The target is an HNH endonuclease signature motif containing protein from Microbacterium.

Target sequence: MLSPRNRGDSSATRRASMSSAIPAKVRRAVAERSGGQCERCFSAGPLELHHRKFRSRGGKHTVENLVALCGWGNHTGCHGKAHTDGDGGWSVHSWDNPRHIPVRDDAGRLWWLLPNATRQEVTEPPF

Starting nanobody, numbered sequentially: DVQLVESGGGLVQPGGSLRLSCAASESIFSNSYVAWYRQGPGEQRELVAVIVTRDVTTYADSVKGRFTISRDNAKNMVYLLMSNLRPEDTAVYYCNRVGSDPWGQGTQVTVSS

The predicted pose of the binder on its target:
């Protein structure tokens, strides 16, 4: 976790800071969108923020790119799954645009992740 | 991983049309996102179009209104219909499942008078 405000998991395995941590406003917005649950499997356990476009691939700290997932580090839970198999929009390449790639939750629902920090179930394109 | 093979490229005049095909070596997984990408000379690869379901598609701004992505699940095919082609559309075109690392060889599209 990169946020100084996360509870329960916020201090255990902080990675060395790159040029920036995820802004607190963005962290709060993603947490509110998720409702305290993993956005893929709905687990109410500790969550970490995952960049769908990885930071190493140019991914930005935006609400369309960030998702709250269970597990820790890049190794366990839905967070680990996103790093090993990004099917369903949970990981994308450097040339992908997260606004154009919805996520698929474990109930089979598809969601656009919108710049206003909401999610919209896919019934029509948001653009 | 499912291997996807691109075809249908060629030389076409500006304003012309082409239909690219993307064939899977195995059945495309249910609900797999499939996309077309392109890489022009000296350019980085860029997303062109995504098909999420038969009815849900997205497009890069540069191709909206000119390109159409579609899927035929019975034939295990994804298509890109390209209309009103411009010289800027010249590129190698690739199809892939979003997030998949293996890439095919692509199909060359050249728009030139």
């Amino acid at each position: 976790m990169l946020s100084p405000r996360n509870r329960g998991d916020s201090s255990a395995t902080r990675r060395a800071s790159m040029s920036s941590a995820i802004p607190a406003k963005v962290r709060r917005a993603v947490a509110e969108r998720s409702g305290g649950q993993c956005e893929r499997c709905f687990s109410a356990g500790p969550l970490e923020l995952h960049h769908r476009k990885f930071r190493s691939r140019g991914g930005k700290h935006t609400v369309e790119n960030l998702v709250a997932l269970c597990g820790w580090g890049n190794h366990t839970g839905c967070h680990g799954k996103a790093h090993t198999d990004g099917d369903g929009g949970w990981s994308v390449h450097s040339w992908d645009n997260p606004r154009h790639i919805p996520v698929r939750d474990d109930a089979g629902r598809l969601w656009w992740l919108l710049p206003n920090a909401t999610r919209q179930e896919v019934t029509e394109p948001p653009f | 991983d499912v291997q996807l093979v691109e075809s249908g490229g060629g030389l076409v005049q500006p304003g012309g049309s082409l239909r690219l095909s993307c064939a899977a070596s195995e059945s495309i997984f249910s609900n797999s996102y499939v996309a077309w990408y392109r890489q022009g000379p000296g350019e980085q690869r860029e997303l062109v179009a995504v098909i999420v379901t038969r009815d849900v598609t997205t497009y890069a701004d540069s191709v909206k209104g000119r390109f159409t992505i579609s899927r035929d699940n019975a034939k295990n095919m994804v298509y890109l219909l390209m209309s009103n082609l411009r010289p800027e559309d010249t590129a190698v075109y690739y199809c892939n499942r979003v997030g998949s690392d293996p890439w095919g060889q692509g199909t060359q599209v050249t728009v030139s008078s």

Nothing here has been made or tested in a laboratory, and every structure and binding effect is a prediction.

## Positions 58 and 98

We change the binder from T to F at position 58 and V to S at position 98, and the variant underperforms in silico. In the parent, T58 hydrogen-bonds to the backbone of target H100 and rests against target W112, while V98 meets target I101. The edits remove a hydroxyl and a hydrophobic contact, and either could matter, but no reliable complex emerges.

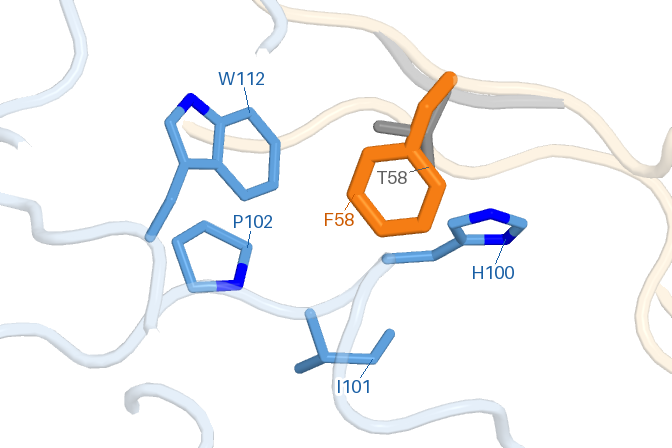
T to F at 58, overlaid on the parent's pose near target H100 and W112, with old side chains gray, new ones orange and target residues blue. The close-ups each come from a single predicted structure, whose polar contacts are dashed; the text goes by what most predictions agree on, which may be fewer bonds.

## Positions 33 and 50

With Y to V at position 33 and V to F at position 50, we expect a weaker binder. The Y33 ring lies across target G88, G89, I101, P102 and L110, and V50 also touches target I101. Valine probably covers too little of that patch, and phenylalanine may crowd it. The variant's placement is uncertain.

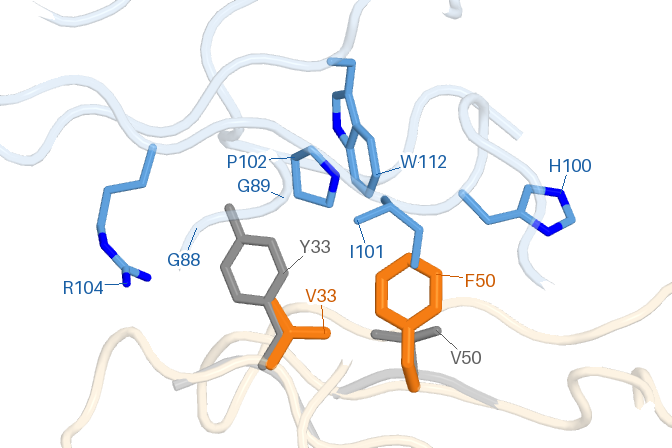
Y to V at 33 and V to F at 50, overlaid on the parent's pose near target I101 and P102.

## Positions 33, 54 and 100

Next come Y to D at position 33, R to G at position 54 and S to A at position 100. Together they are predicted to destabilize the complex. Binder R54 has no lasting contact, and S100 bonds to target H93 through its backbone, which alanine retains. Without a trustworthy pose, we can only suspect the charge replacing the ring at 33.

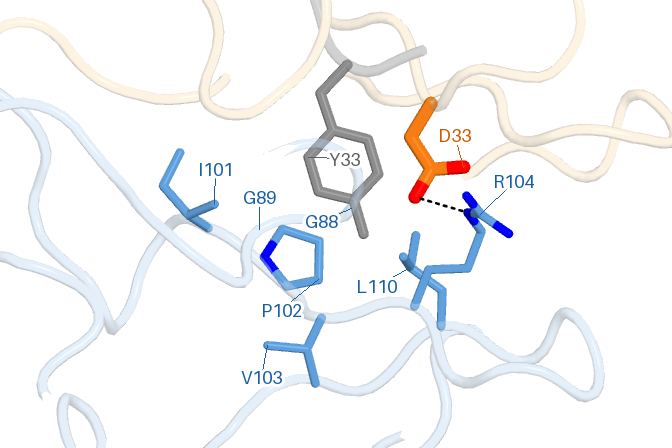
Y to D at 33, with target I101, P102 and L110.

## Positions 31 and 32

Changing N to Y at position 31 and S to E at position 32 gives a variant predicted to bind more weakly. The parent's N31 makes a backbone hydrogen bond to target R104, and S32 grazes target D87. Glutamate might repel that aspartate, though the variant's docking is too uncertain to tell.

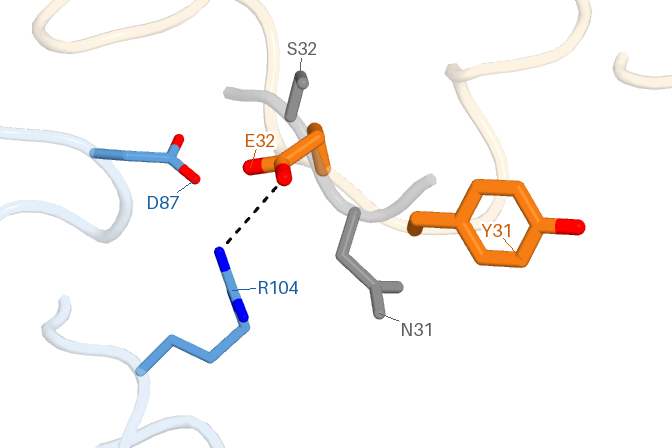
N to Y at 31 and S to E at 32, with target D87 and R104.

## Position 99

A single edit, G to M at position 99, underperforms in silico. This CDR3 glycine only brushes target S91 and H93. Methionine offers more surface but less backbone freedom, and with no dependable pose, the contacts leave the result unexplained.

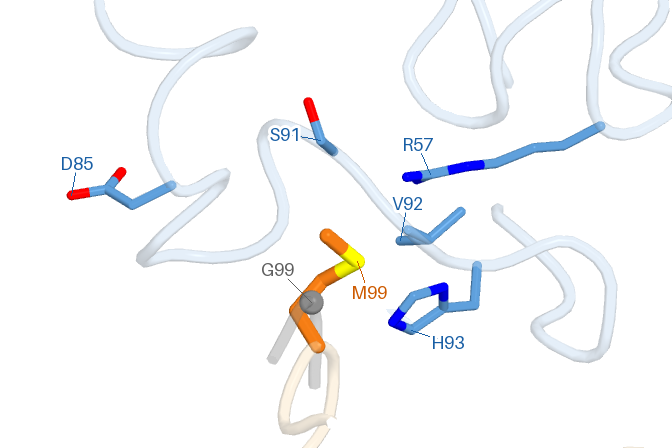
G to M at 99, with target S91, V92 and H93.

## Position 33

Y to S at position 33 is expected to make a weaker binder, and no convincing complex forms. Serine keeps a hydroxyl, but on far too short a side chain to stand in for tyrosine. We can infer that ring coverage of target I101, P102 and L110 matters.

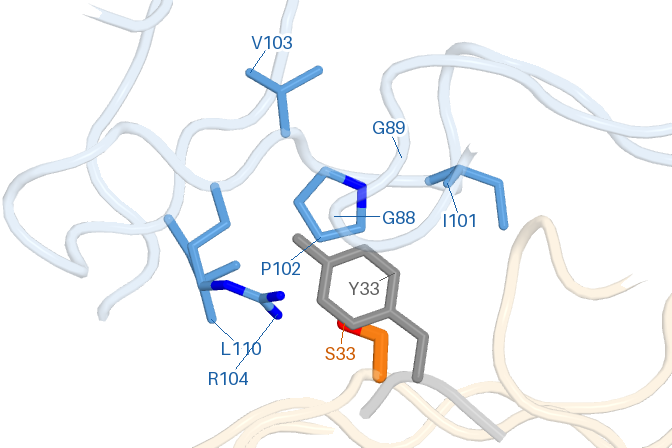
Y to S at 33, with target I101, P102 and L110.

## Position 52

V to W at position 52 is predicted to destabilize the complex. This CDR2 valine nestles against target P102 and L110. The much larger indole may not fit there, although we have no reliable pose to confirm it.

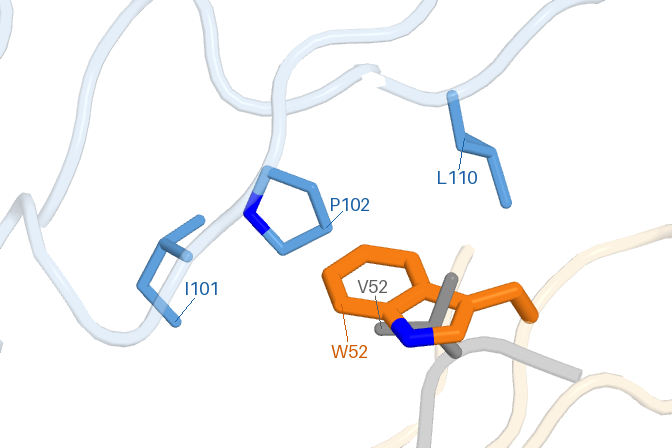
V to W at 52, with target P102 and L110.

## Position 33 again

Now we try Y to F at position 33, which outperforms the parent in silico by a wide margin. The ring keeps its contacts with target G88, G89, I101, P102 and L110, giving up hydrogen bonds to the backbone of target P102 and R104. Elsewhere, binder V56 reaches target E124 and T58 gains a hydrogen bond to target H100, while V52 leaves target L110.

Burying a hydroxyl means stripping away its water, and tyrosine's bonds may not repay that cost here. This variant becomes the parent.

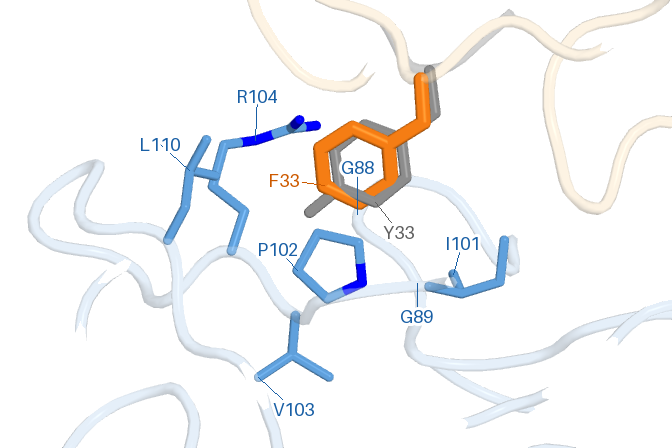
Y to F at 33, with target G88, G89, I101, P102 and L110.

## Positions 31, 52 and 56

We combine N to F at position 31, V to F at position 52 and V to L at position 56. The variant is predicted to bind much more weakly. Binder F31 keeps the backbone bond to target R104, but F52 and L56 both lose target W112. Binder Y37 also loses target D96, and V50 loses target I101.

New hydrogen bonds to target D87 and a salt bridge from binder R97 to target D85 evidently do not compensate. The added bulk may shift the whole binder.

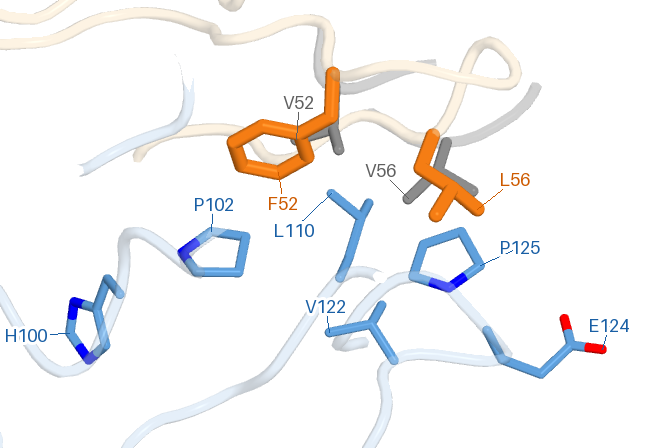
V to F at 52 and V to L at 56, with the parent overlaid on the new pose near target P102, V122 and E124.

## Positions 53 and 99

T to P at position 53 and G to P at position 99 are together predicted to stabilize the complex. Where threonine only skimmed target L110, P53 settles against it. Binder P99 now rests on target G86 and D87, although D101 loses its hydrogen bond to target H93. Prolines add nonpolar surface and stiffen loops, so either might help. We carry both forward.

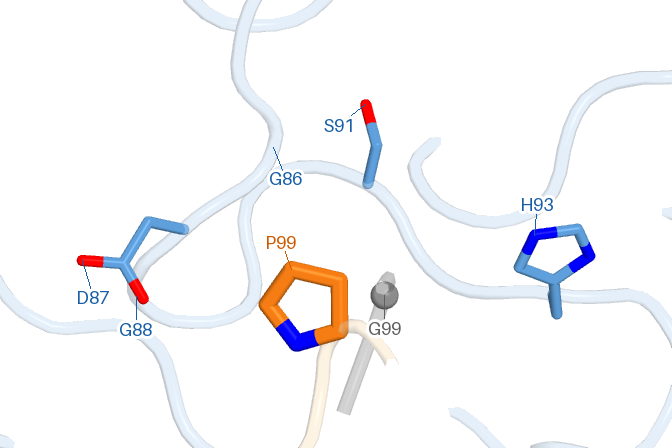
G to P at 99, with target G86 and D87.

## Positions 56 and 99

With V to Y at position 56 and P to Q at position 99, we expect a far weaker binder. Y56 gains target W112 but loses target T123 and E124. Q99 trades target G86 and D87 for S91, and binder D101 regains its bond to target H93. Both positions become larger and more polar, which may suit these surfaces poorly.

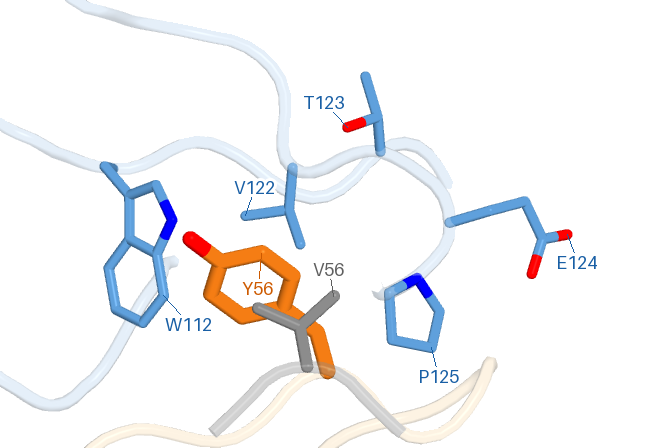
V to Y at 56, with target W112 and V122 through P125.

## Positions 50, 53 and 99

This variant has V to P at position 50, P to I at position 53 and P to F at position 99. It underperforms heavily in silico. The parent's residues touch target I101, L110 and the G86–D87 pair, respectively. Proline could distort the binder strand at 50, but the placement is unresolved and we cannot single out an edit.

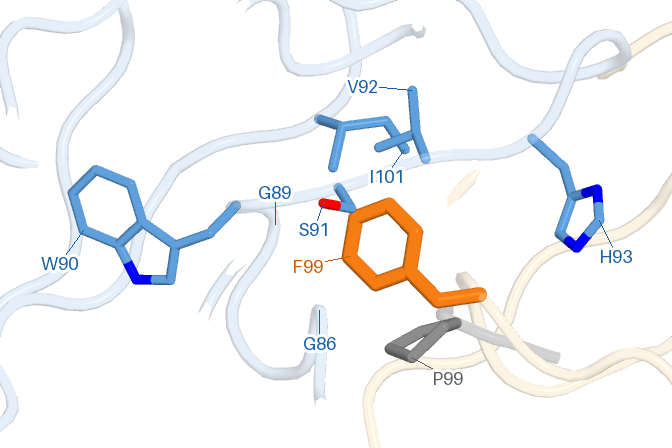
P to F at 99, overlaid on the parent's pose near target G86, S91 and H93.

## Position 100

On its own, S to A at position 100 is predicted to weaken binding. The binder's serine lightly contacts target H93 and W95, whereas alanine makes a backbone hydrogen bond to H93. That apparent gain does not explain the outcome.

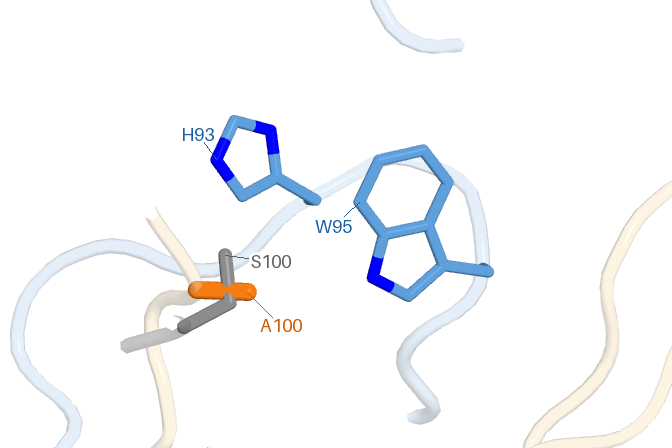
S to A at 100, with target H93 and W95.

## Positions 33, 58 and 98

F to L at position 33, T to Y at position 58 and V to F at position 98 are predicted to destabilize the complex greatly. No credible pose remains. The flat ring over target P102 is gone, while bulky rings replace the small residues beside target H100 and I101. Any of these could spoil the fit.

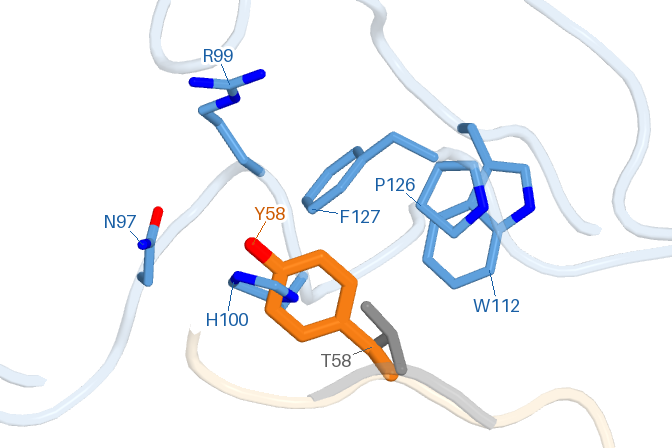
T to Y at 58, overlaid on the parent's pose near target H100, W112 and P126.

## Positions 33, 50 and 58

We make F to Y at position 33, V to H at position 50 and T to F at position 58. Predicted binding is much weaker, with no settled orientation. The hydroxyl returns at 33, a polar ring faces target I101, and position 58 can no longer offer a hydroxyl to target H100. Each is a plausible cost.

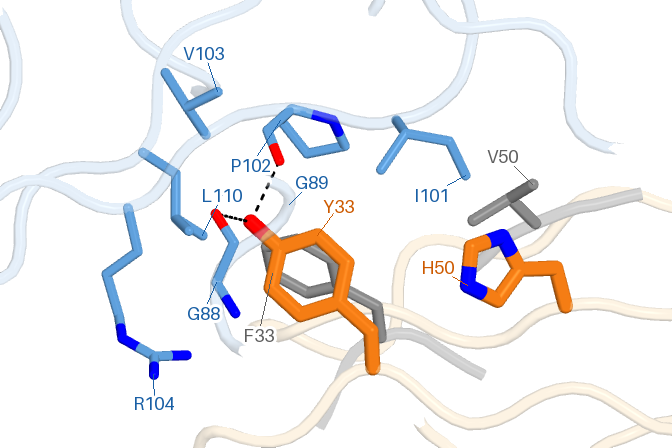
F to Y at 33 and V to H at 50, with target I101 and P102.

## Positions 59, 98 and 100

Y to H at position 59, V to Y at position 98 and S to T at position 100 yield what is expected to be a much weaker binder. Binder Y59 and S100 are peripheral, near target H100 and H93 respectively, while V98 sits against target I101. Crowding at 98 is a reasonable guess, but the modelled complex is unreliable.

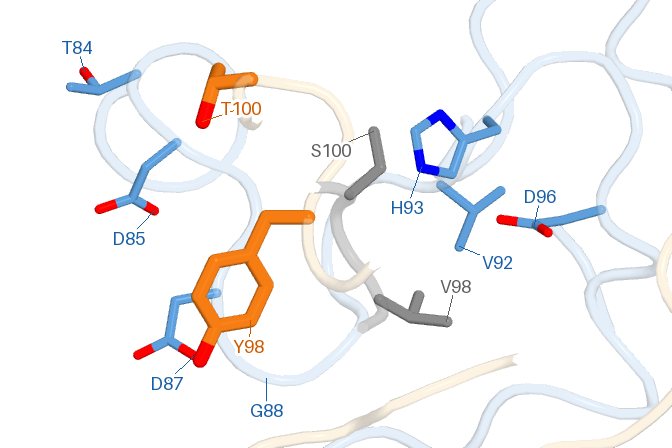
V to Y at 98 and S to T at 100, with target D87, V92 and H93.

## Positions 54, 56 and 99

Here we have R to G at position 54, V to I at position 56 and P to M at position 99. The variant is predicted to bind more tightly and becomes the parent. G54 gives up only a glancing contact with target V122. I56 keeps valine's contacts along target V122 through P125, and M99 leaves target D87 but spans G86, S91, V92 and H93.

That broader coverage may help, though the edits share the credit. Methionine at 99 underperformed in the starting design, so its value probably depends on the surrounding residues.

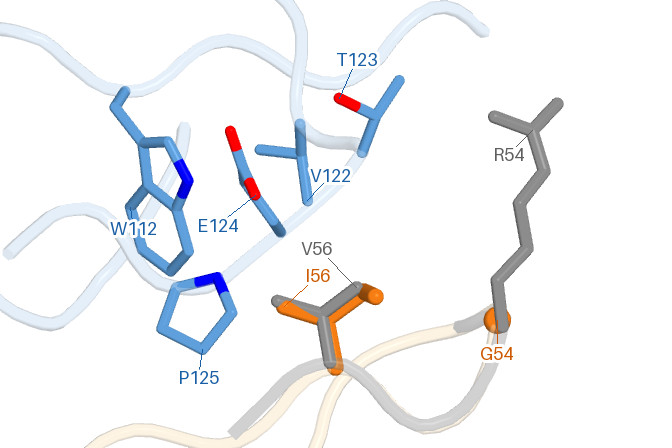
V to I at 56 and R to G at 54, with target V122 through P125.

## Positions 33 and 56

F to D at position 33 with I to V at position 56 underperforms sharply in silico, leaving no well-defined complex. Valine at 56 served in earlier parents, so suspicion falls on aspartate, which brings a charge to the nonpolar surface of target I101, P102 and L110.

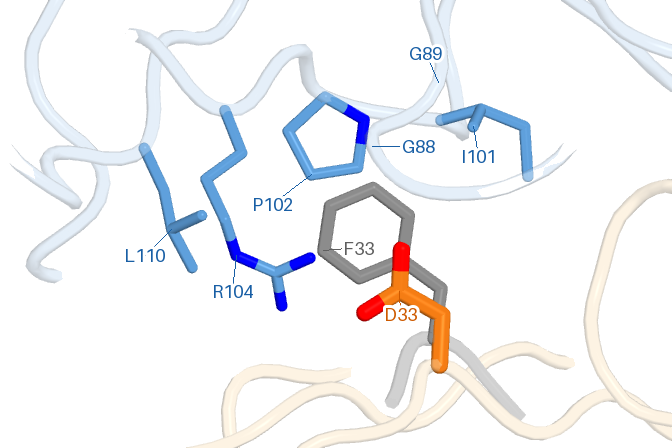
F to D at 33, overlaid on the parent's pose near target I101, P102 and L110.

## Positions 33 and 56 again

F to Y at position 33 and I to F at position 56 are predicted to make binding far weaker. Y33 hydrogen-bonds to the backbone of target G88, P102 and R104 but loses target G89, and F56 loses target P125. Binder L47 gains target D96, while V98 parts from target I101. Again, extra hydrogen bonds do not appear to offset poorer packing.

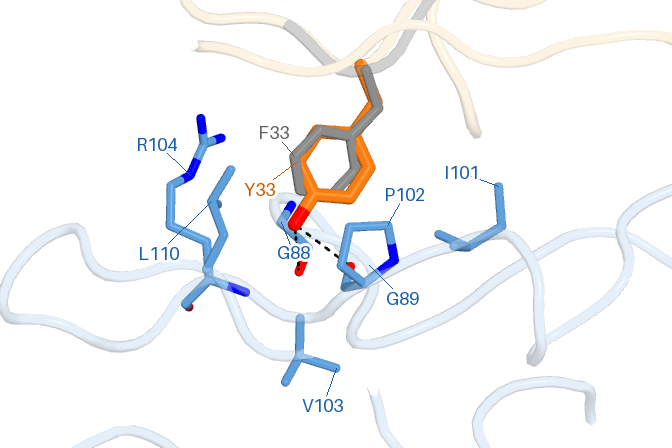
F to Y at 33, with target G88, P102 and R104.

## What the target wants

The best design carries Y to F at 33, T to P at 53, R to G at 54, V to I at 56 and G to M at 99. It far outperforms the start in silico, with a confidently modelled interface.

Final sequence: DVQLVESGGGLVQPGGSLRLSCAASESIFSNSFVAWYRQGPGEQRELVAVIVPGDITTYADSVKGRFTISRDNAKNMVYLLMSNLRPEDTAVYYCNRVMSDPWGQGTQVTVSS

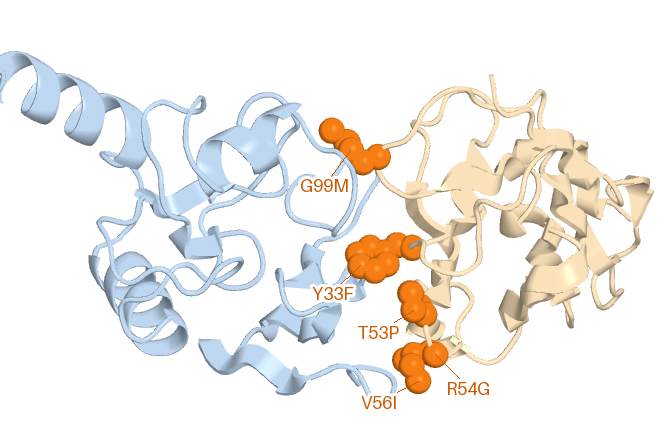
The final complex, with the target pale blue, the binder pale orange and side chains that differ from the start as orange spheres.

Above all, the predictions favor phenylalanine at binder position 33, covering target G88, G89, I101, P102 and L110. It is the only retained edit whose benefit is isolated. Around it they favor compact nonpolar residues: V50 and V98 against target I101, and V52 and P53 against target L110.

Farther out, the favored design has branched, aliphatic I56 along target V122 through P125, T58 hydrogen-bonding to target H100, and M99 across target S91 through H93, with S100 kept beside it. Binder N31 holds target R104 through its backbone. The unedited framework residues Y37, R45, L47 and W103 surround target W95, with Y37 also bonding to target D96.

The predictions argue against small, polar or charged residues at 33, and against aromatic bulk at 50, 52, 56, 58 and 98, though most of those rings were tried alongside other edits. They favor close nonpolar fit over added hydrogen bonds.